# Design review: a minibinder against Kiloniella thymidylate synthase

The target is thymidylate synthase from Kiloniella.

Target sequence: MFYVDKENYTEIDEKKSRFISYLMPISSFENRLNELREEYKKANHHVWAFRRFNQYDQVEEGSSDDGEPAGTSGPPTLKVLQGNSLINTAVITVRFFGGTKLGTGGLVRAYSESVKQVIQNATPKAYVKLQQQTLSLPFKSISHAEYLCDQIGIKIIHKDFGADGATFQIEGIEEKISMLLEQLNLR

Starting binder: MRLDPRADVRILLPDPDGDGDDDDWFELRGATLAALRADIPRYERRAEYYADRNPGASRFFRDLLRELR

Computed backbone of the complex, before any changes:
Amino acid sequence: MFYVDKENYTEIDEKKSRFISYLMPISSFENRLNELREEYKKANHHVWAFRRFNQYDQVEEGSSDDGEPAGTSGPPTLKVLQGNSLINTAVITVRFFGGTKLGTGGLVRAYSESVKQVIQNATPKAYVKLQQQTLSLPFKSISHAEYLCDQIGIKIIHKDFGADGATFQIEGIEEKISMLLEQLNLR
Amino acid sequence: MRLDPRADVRILLPDPDGDGDDDDWFELRGATLAALRADIPRYERRAEYYADRNPGASRFFRDLLRELR
Repeated sequence: MFYVDKENYTEIDEKKSRFISYLMPISSFENRLNELREEYKKANHHVWAFRRFNQYDQVEEGSSDDGEPAGTSGPPTLKVLQGNSLINTAVITVRFFGGTKLGTGGLVRAYSESVKQVIQNATPKAYVKLQQQTLSLPFKSISHAEYLCDQIGIKIIHKDFGADGATFQIEGIEEKISMLLEQLNLR
Repeated sequence: MRLDPRADVRILLPDPDGDGDDDDWFELRGATLAALRADIPRYERRAEYYADRNPGASRFFRDLLRELR
């Protein structure tokens, strides 16, 4: 699976209609949708689709035609995301009607082409699932835990020092976290 | 996340029937409370089925059951 870490956009014209597609990280989606609706109030449609991991670690997909005929814009957009194995990624396509109707087949092709072009201009990165965990340590283990995190390649996000030791917030791939816990004799 | 009422949102469930078939989509769009409550036995079976296979999917159905009851 692949994701994008920054926004890209492209524009195409089809039978006098303009289609501007914005490809973005899922974390930007809700804010960008609000901004694009405000910026392009005169646009006829703000079509979107996304694919993400949700809070249950399942793939969640969503789409909206935003007033286009049902199934002509949102679902084709989602299908292009699926075909490119994109995750934690969203697309918003803003359409300005140009006076010539495209028909349902024409709409499907135009939205699909606009999304394909914005993806071609992007630099997708390989998705690596990172996990976060809390690690409770006595004072005497802190230096060893820090050393092992560095050697194994586990990021320490935050350290909190208390009366009886420290609490580390750590981030890494599941296998590396398991290796750390074994070497620290923690379960 | 805010969803447009006209939006189509779904969740991918791996092998939901336990017959070795591919993944299937669980959709909440347009579902009434009565329709969801009628399917409680299916959600109970899925919560148990996924408990050791996909803990995240099991947790999804347990939370759904909590809301329906």

All structures and binding outcomes here are computed predictions, not measurements.

## Trial 1: A7D, I11K, F60L

With A7D, I11K and F60L, the binder is predicted to bind more weakly, so the starting design remains the reference. There, binder Ala7 rests on target Trp48, Ile11 on target Gln58 and Glu60, and Phe60 on target Tyr56. The variant cannot be placed reliably, perhaps because two nonpolar contacts become charged while the third loses its ring.

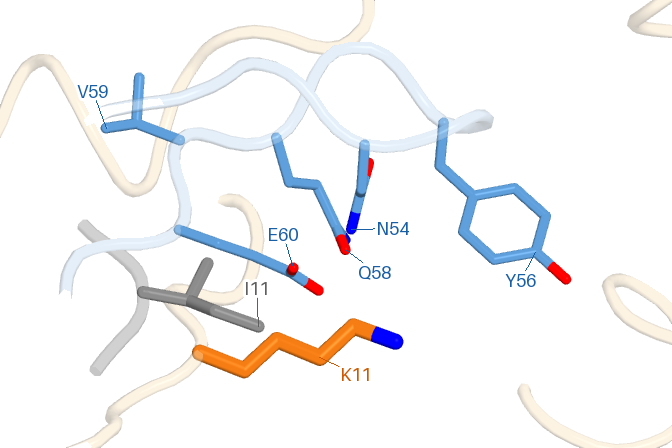
I11K near target Gln58 and Glu60, with the old side chain gray, the new one orange and target residues blue. Here and below, any dashes link polar atoms that lie close in one sampled model; only those that persist from model to model count as bonds in the text.

## Trial 2: D8Y, V9N

D8Y and V9N leave predicted binding about level and are not kept. Binder Tyr8 preserves the backbone hydrogen bond to target Ser63 and adds packing there, while Asn9 trades packing against target Glu60 for a hydrogen bond. Binder Arg6 loses its salt bridge to target Asp66, so gains and losses may cancel.

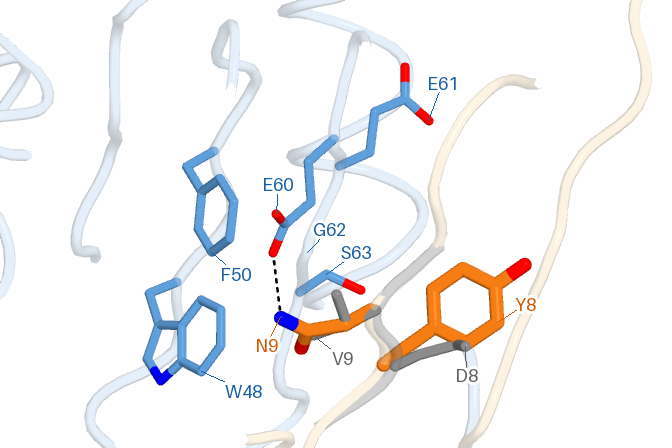
D8Y and V9N beside target Glu60 and Ser63.

## Trial 3: L12D, G56W

The swaps L12D and G56W bring a predicted loss and are dropped. In the reference, binder Leu12 meets target Val59 through both backbone and side chain, and Gly56 grazes target Tyr56 and Gln58. No dependable pose emerges: aspartate may suit the valine poorly, or tryptophan may crowd the interface.

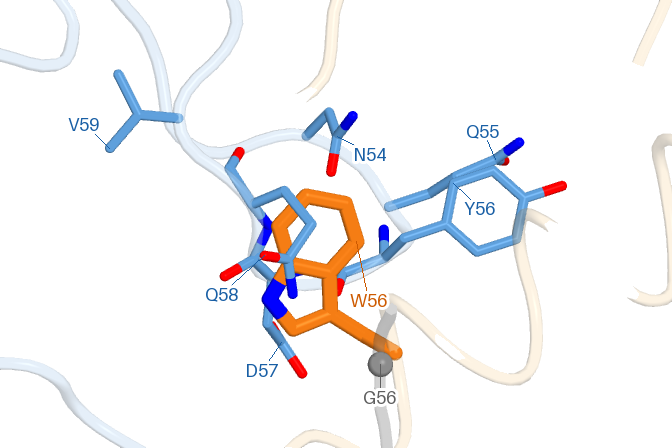
G56W laid onto the reference pose, near target Tyr56 and Gln58.

## Trial 4: R6H, L13F

R6H and L13F improve the modelled interface, and both enter the reference. Binder His6 gives up arginine's salt bridge to target Asp66 and finds no steady partner. Binder Phe13 lies against target Gln58, whereas leucine made no lasting contact. The ring's reach plausibly outweighs the lost bridge, though neither swap is tested alone.

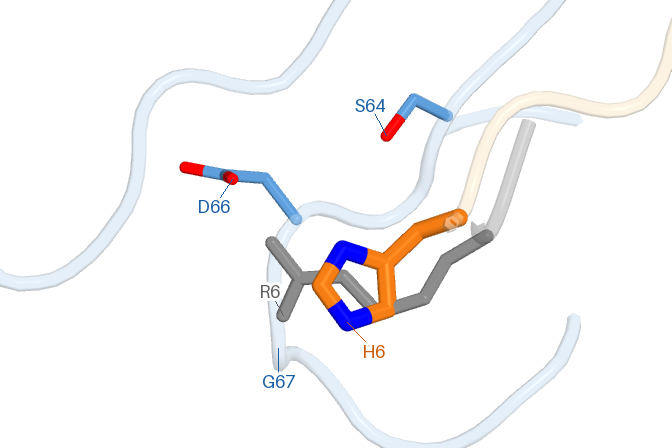
R6H near target Ser64, Asp66 and Gly67.

## Trial 5: L12M, D63R

L12M with D63R is far less likely to bind, by the model, and the reference stands. Binder Leu12 normally contacts target Val59, while Asp63 touches and hydrogen-bonds to target Tyr56. The variant has no reliable placement. Arginine cannot accept a hydrogen bond as aspartate does, which may matter, but the more flexible methionine could contribute.

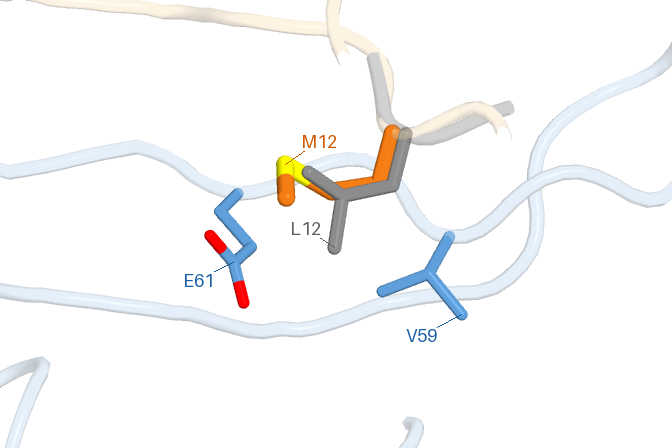
L12M beside target Val59 and Glu61.

## Trial 6: R10Q, L12F, F60V

Combining R10Q, L12F and F60V causes a large predicted loss, and none is kept. Glutamine lacks the charge behind binder Arg10's salt bridge to target Glu61. Phenylalanine adds bulk at target Val59, and valine offers target Tyr56 less surface. Any of these could explain why the model settles on no pose.

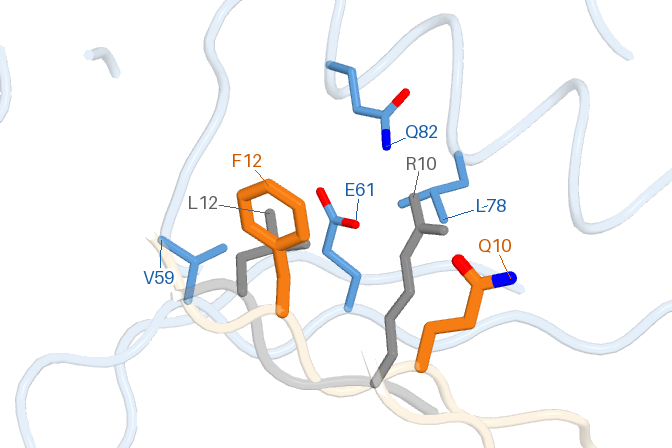
R10Q and L12F with target Val59, Glu61, Leu78 and Gln82.

## Trial 7: R10N, A57S

Under R10N and A57S, the modelled interface deteriorates sharply, leaving the reference unchanged. Binder Ala57 only brushes target Tyr56 and Gln58, whereas Arg10 holds target Glu61 by a backbone hydrogen bond and a salt bridge. Losing that charge seems the likelier reason no convincing complex forms, although serine is not cleared.

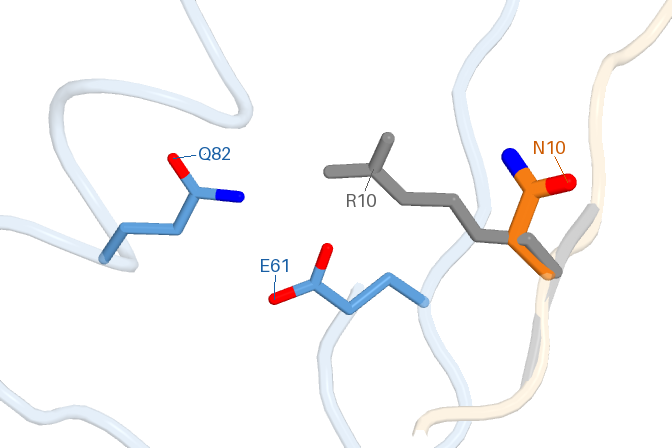
R10N near target Glu61 and Gln82.

## Trial 8: L12P, R59E

The L12P and R59E variant is predicted to bind much more weakly and is set aside. Its placement is uncertain. Proline has no amide hydrogen and probably disrupts the strand pairing of binder Leu12 with target Val59. Glutamate is also a poor substitute for binder Arg59, which in the starting design hydrogen-bonds to the backbone of target Gln55 and leans on target Tyr56.

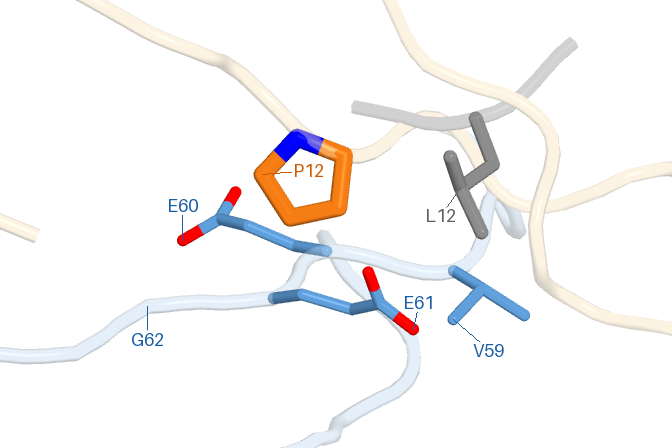
L12P laid onto the reference pose, along target Val59 to Gly62.

## Trial 9: A7P, R10E, F60E

A7P, R10E and F60E produce a steep predicted loss and are discarded. The model finds no trustworthy arrangement, and each swap offers a possible cause. Binder Glu10 would face a like charge in target Glu61, Glu60 removes the ring that meets target Tyr56, and Pro7 constrains the loop beside target Trp48.

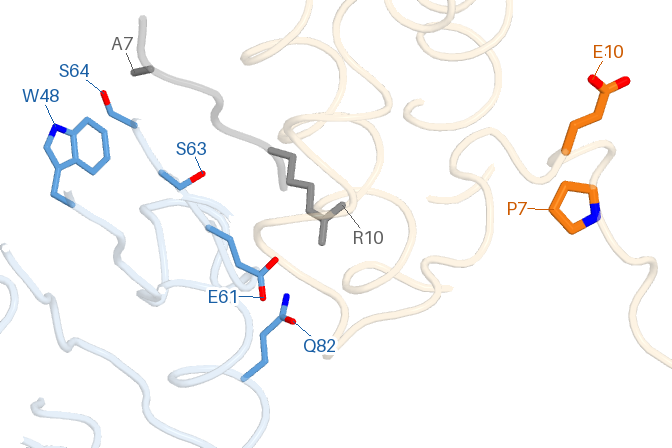
R10E and A7P laid onto the reference pose, near target Glu61 and Trp48.

## Trial 10: D8V, V9R

By the model, D8V and V9R make binding far less likely, so the reference holds. Binder Asp8 pairs with target Ser63 through its backbone, and Val9 sits against target Glu60 and Gly62. The variant yields no clear pose. Since position 8 has accepted tyrosine, an arginine too long for the valine's site is the stronger suspect.

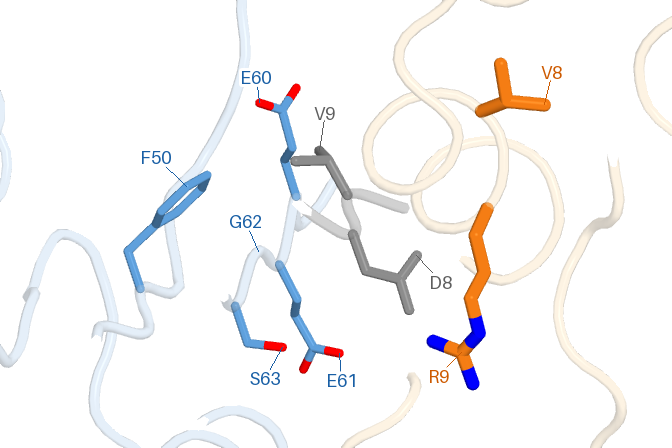
V9R and D8V laid onto the reference pose, near target Glu60, Gly62 and Ser63.

## Trial 11: D8N, L28V, D39Q

Together, D8N, L28V and D39Q give a predicted gain and are carried forward. Binder Asn8 retains the backbone hydrogen bond to target Ser63, and positions 28 and 39 have no stable target contact before or after. The contacts do not explain the gain.

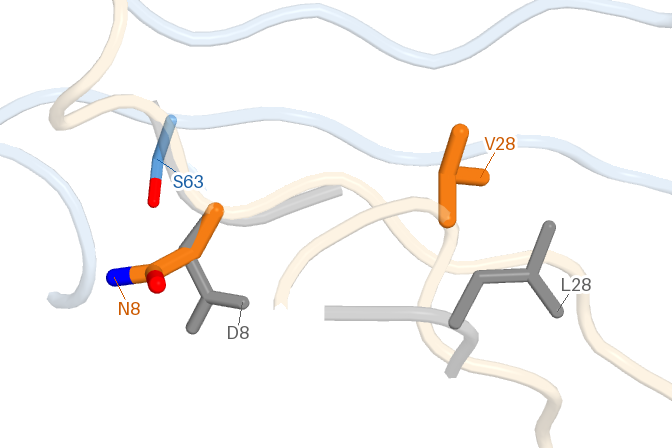
D8N and L28V, shown with target Ser63.

## Trial 12: V9K, G56H

With V9K and G56H, the modelled interface deteriorates badly, and neither swap stays. Lysine replaces binder Val9 against target Glu60, and histidine adds bulk where Gly56 skims target Tyr56 and Gln58. No reliable complex results. As in trial 10, a long positive side chain may fit poorly despite the nearby acid, though histidine could also be responsible.

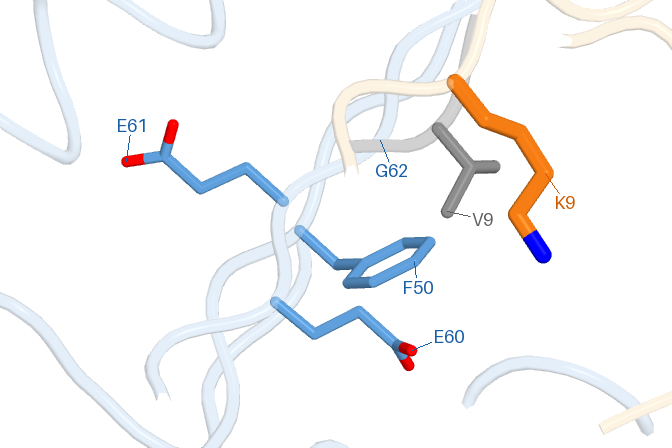
V9K near target Phe50, Glu60 and Gly62.

## Trial 13: M1L, L12V

M1L and L12V make little difference to predicted binding, and the reference is retained. Binder Leu1 keeps methionine's contacts with target Phe29 and Glu30 and adds target Trp48. Binder Val12 keeps the backbone bond to target Val59 and the contact with target Glu61, but stops packing against that valine. Binder His6 also reaches target Gly67, so these shifts may balance.

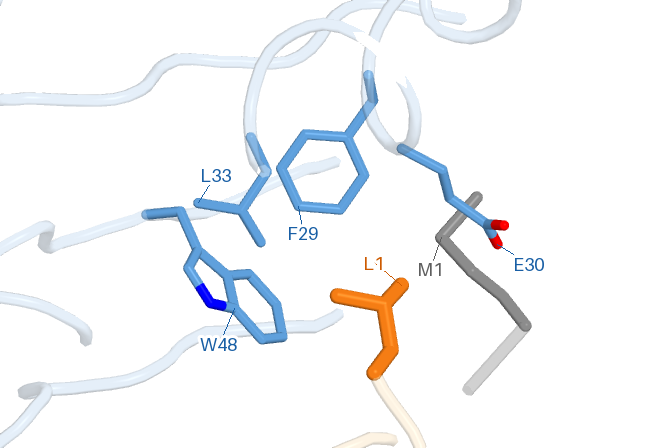
M1L near target Phe29, Glu30 and Trp48, with the old binder laid onto the new pose.

## Trial 14: R46Y, G56E, D63E

A binder carrying R46Y, G56E and D63E is predicted to bind far more weakly and is not adopted. Its position on the target is unresolved. Binder Arg46 has no regular target partner, which suggests looking elsewhere: Glu56 may crowd target Tyr56 and Gln58, or the longer Glu63 may misplace the hydrogen bond to that tyrosine.

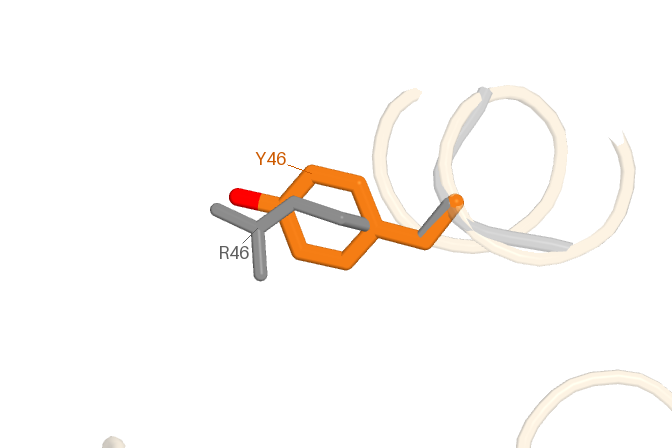
R46Y laid onto the reference pose, with no target residue close enough to draw.

## Trial 15: F60L, D63F

F60L and D63F lead to a large predicted loss and are rejected. Binder Phe60 and Asp63 both press against target Tyr56, and the aspartate also hydrogen-bonds to it. The variant finds no secure pose, suggesting that a ring at position 63 cannot make up for the original pair.

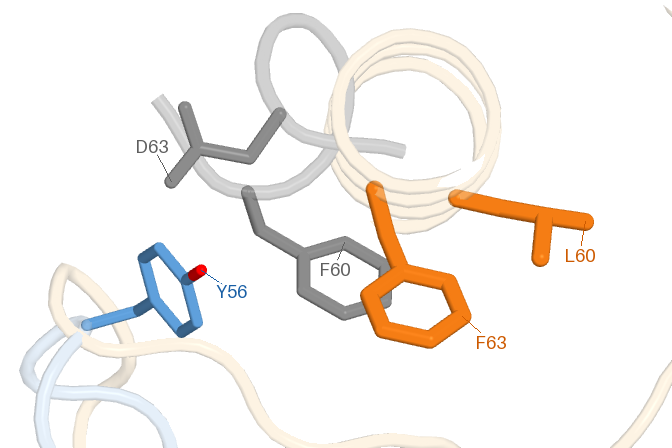
F60L and D63F laid onto the reference pose, beside target Tyr56.

## Trial 16: L3F, Y49R

After L3F and Y49R, the design is predicted to bind more tightly and becomes the reference. Binder Phe3 loses leucine's contact with target Trp48, and position 49 has no steady target contact in either form. Elsewhere, binder His6 gains packing against target Gly67, and binder Trp25 takes over from Leu12 against target Glu61. The benefit may be indirect, since the swapped residues' own contacts do not account for it.

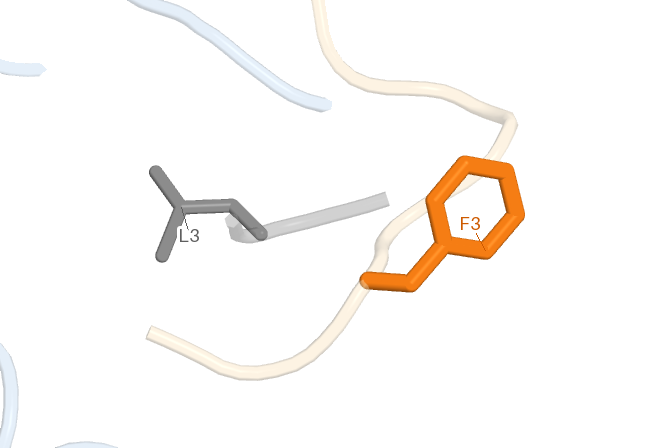
L3F, with the old binder laid onto the new pose and no target residue close enough to draw.

## Trial 17: N8G, L12R

N8G and L12R leave the design much less likely to bind, by the model, and are not kept. Both backbone bonds, to target Ser63 and Val59, survive, as does packing against that valine. However, binder Arg12 comes close to target Arg51, binder Asp4 loses its hydrogen bond to target Trp48, and binder His6 leaves target Gly67. Charge repulsion and a strand loosened by glycine are both plausible causes.

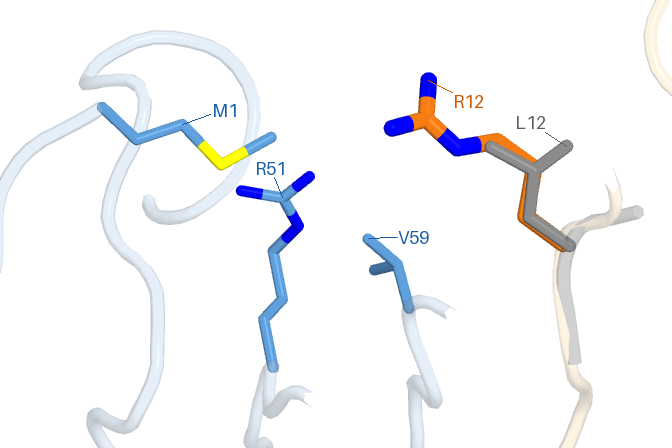
L12R near target Met1, Arg51 and Val59.

## The final design

The best design comes from trial 16 and carries L3F, R6H, D8N, L13F, L28V, D39Q and Y49R. It is a large predicted gain over the start, with an interface modelled at moderate confidence.

Final binder: MRFDPHANVRILFPDPDGDGDDDDWFEVRGATLAALRAQIPRYERRAERYADRNPGASRFFRDLLRELR

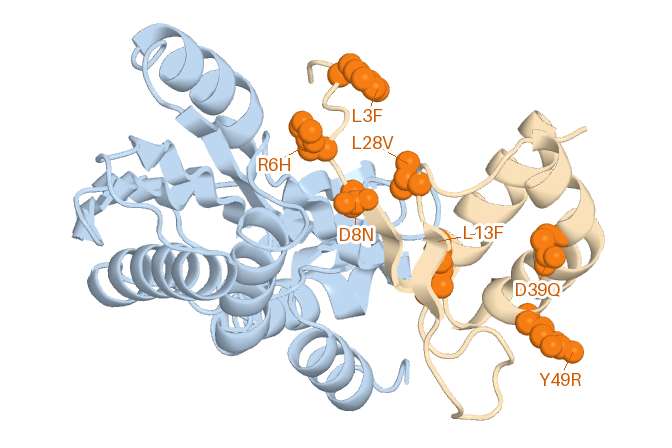
The final complex, with the target pale blue, the binder pale orange and side chains that differ from the start as orange spheres.

## What this target wants from a binder

The predictions favor a binder strand whose positions 8, 10 and 12 pair by backbone with target Ser63, Glu61 and Val59. Side-chain preferences are inferences, since every trial combines swaps. On that strand, the model favors positive Arg10 for target Glu61, compact Val9 and nonpolar Ile11 for target Glu60, and aromatic Phe13 for target Gln58. Position 9 also tolerates asparagine, position 12 takes leucine or valine, and position 8 accepts aspartate, asparagine or tyrosine.

Around target Tyr56, the predictions favor keeping binder Arg59, aromatic Phe60 and the short hydrogen-bond acceptor Asp63, with tiny Gly56 nearby. Binder Met1, Asp4 and Ala7 engage target Trp48.

Binder changes that accompany predicted losses are best avoided: removing Arg10, placing long positive residues at 9, enlarging Gly56, replacing Phe60 or Asp63, and putting charge, proline, methionine or phenylalanine at 12.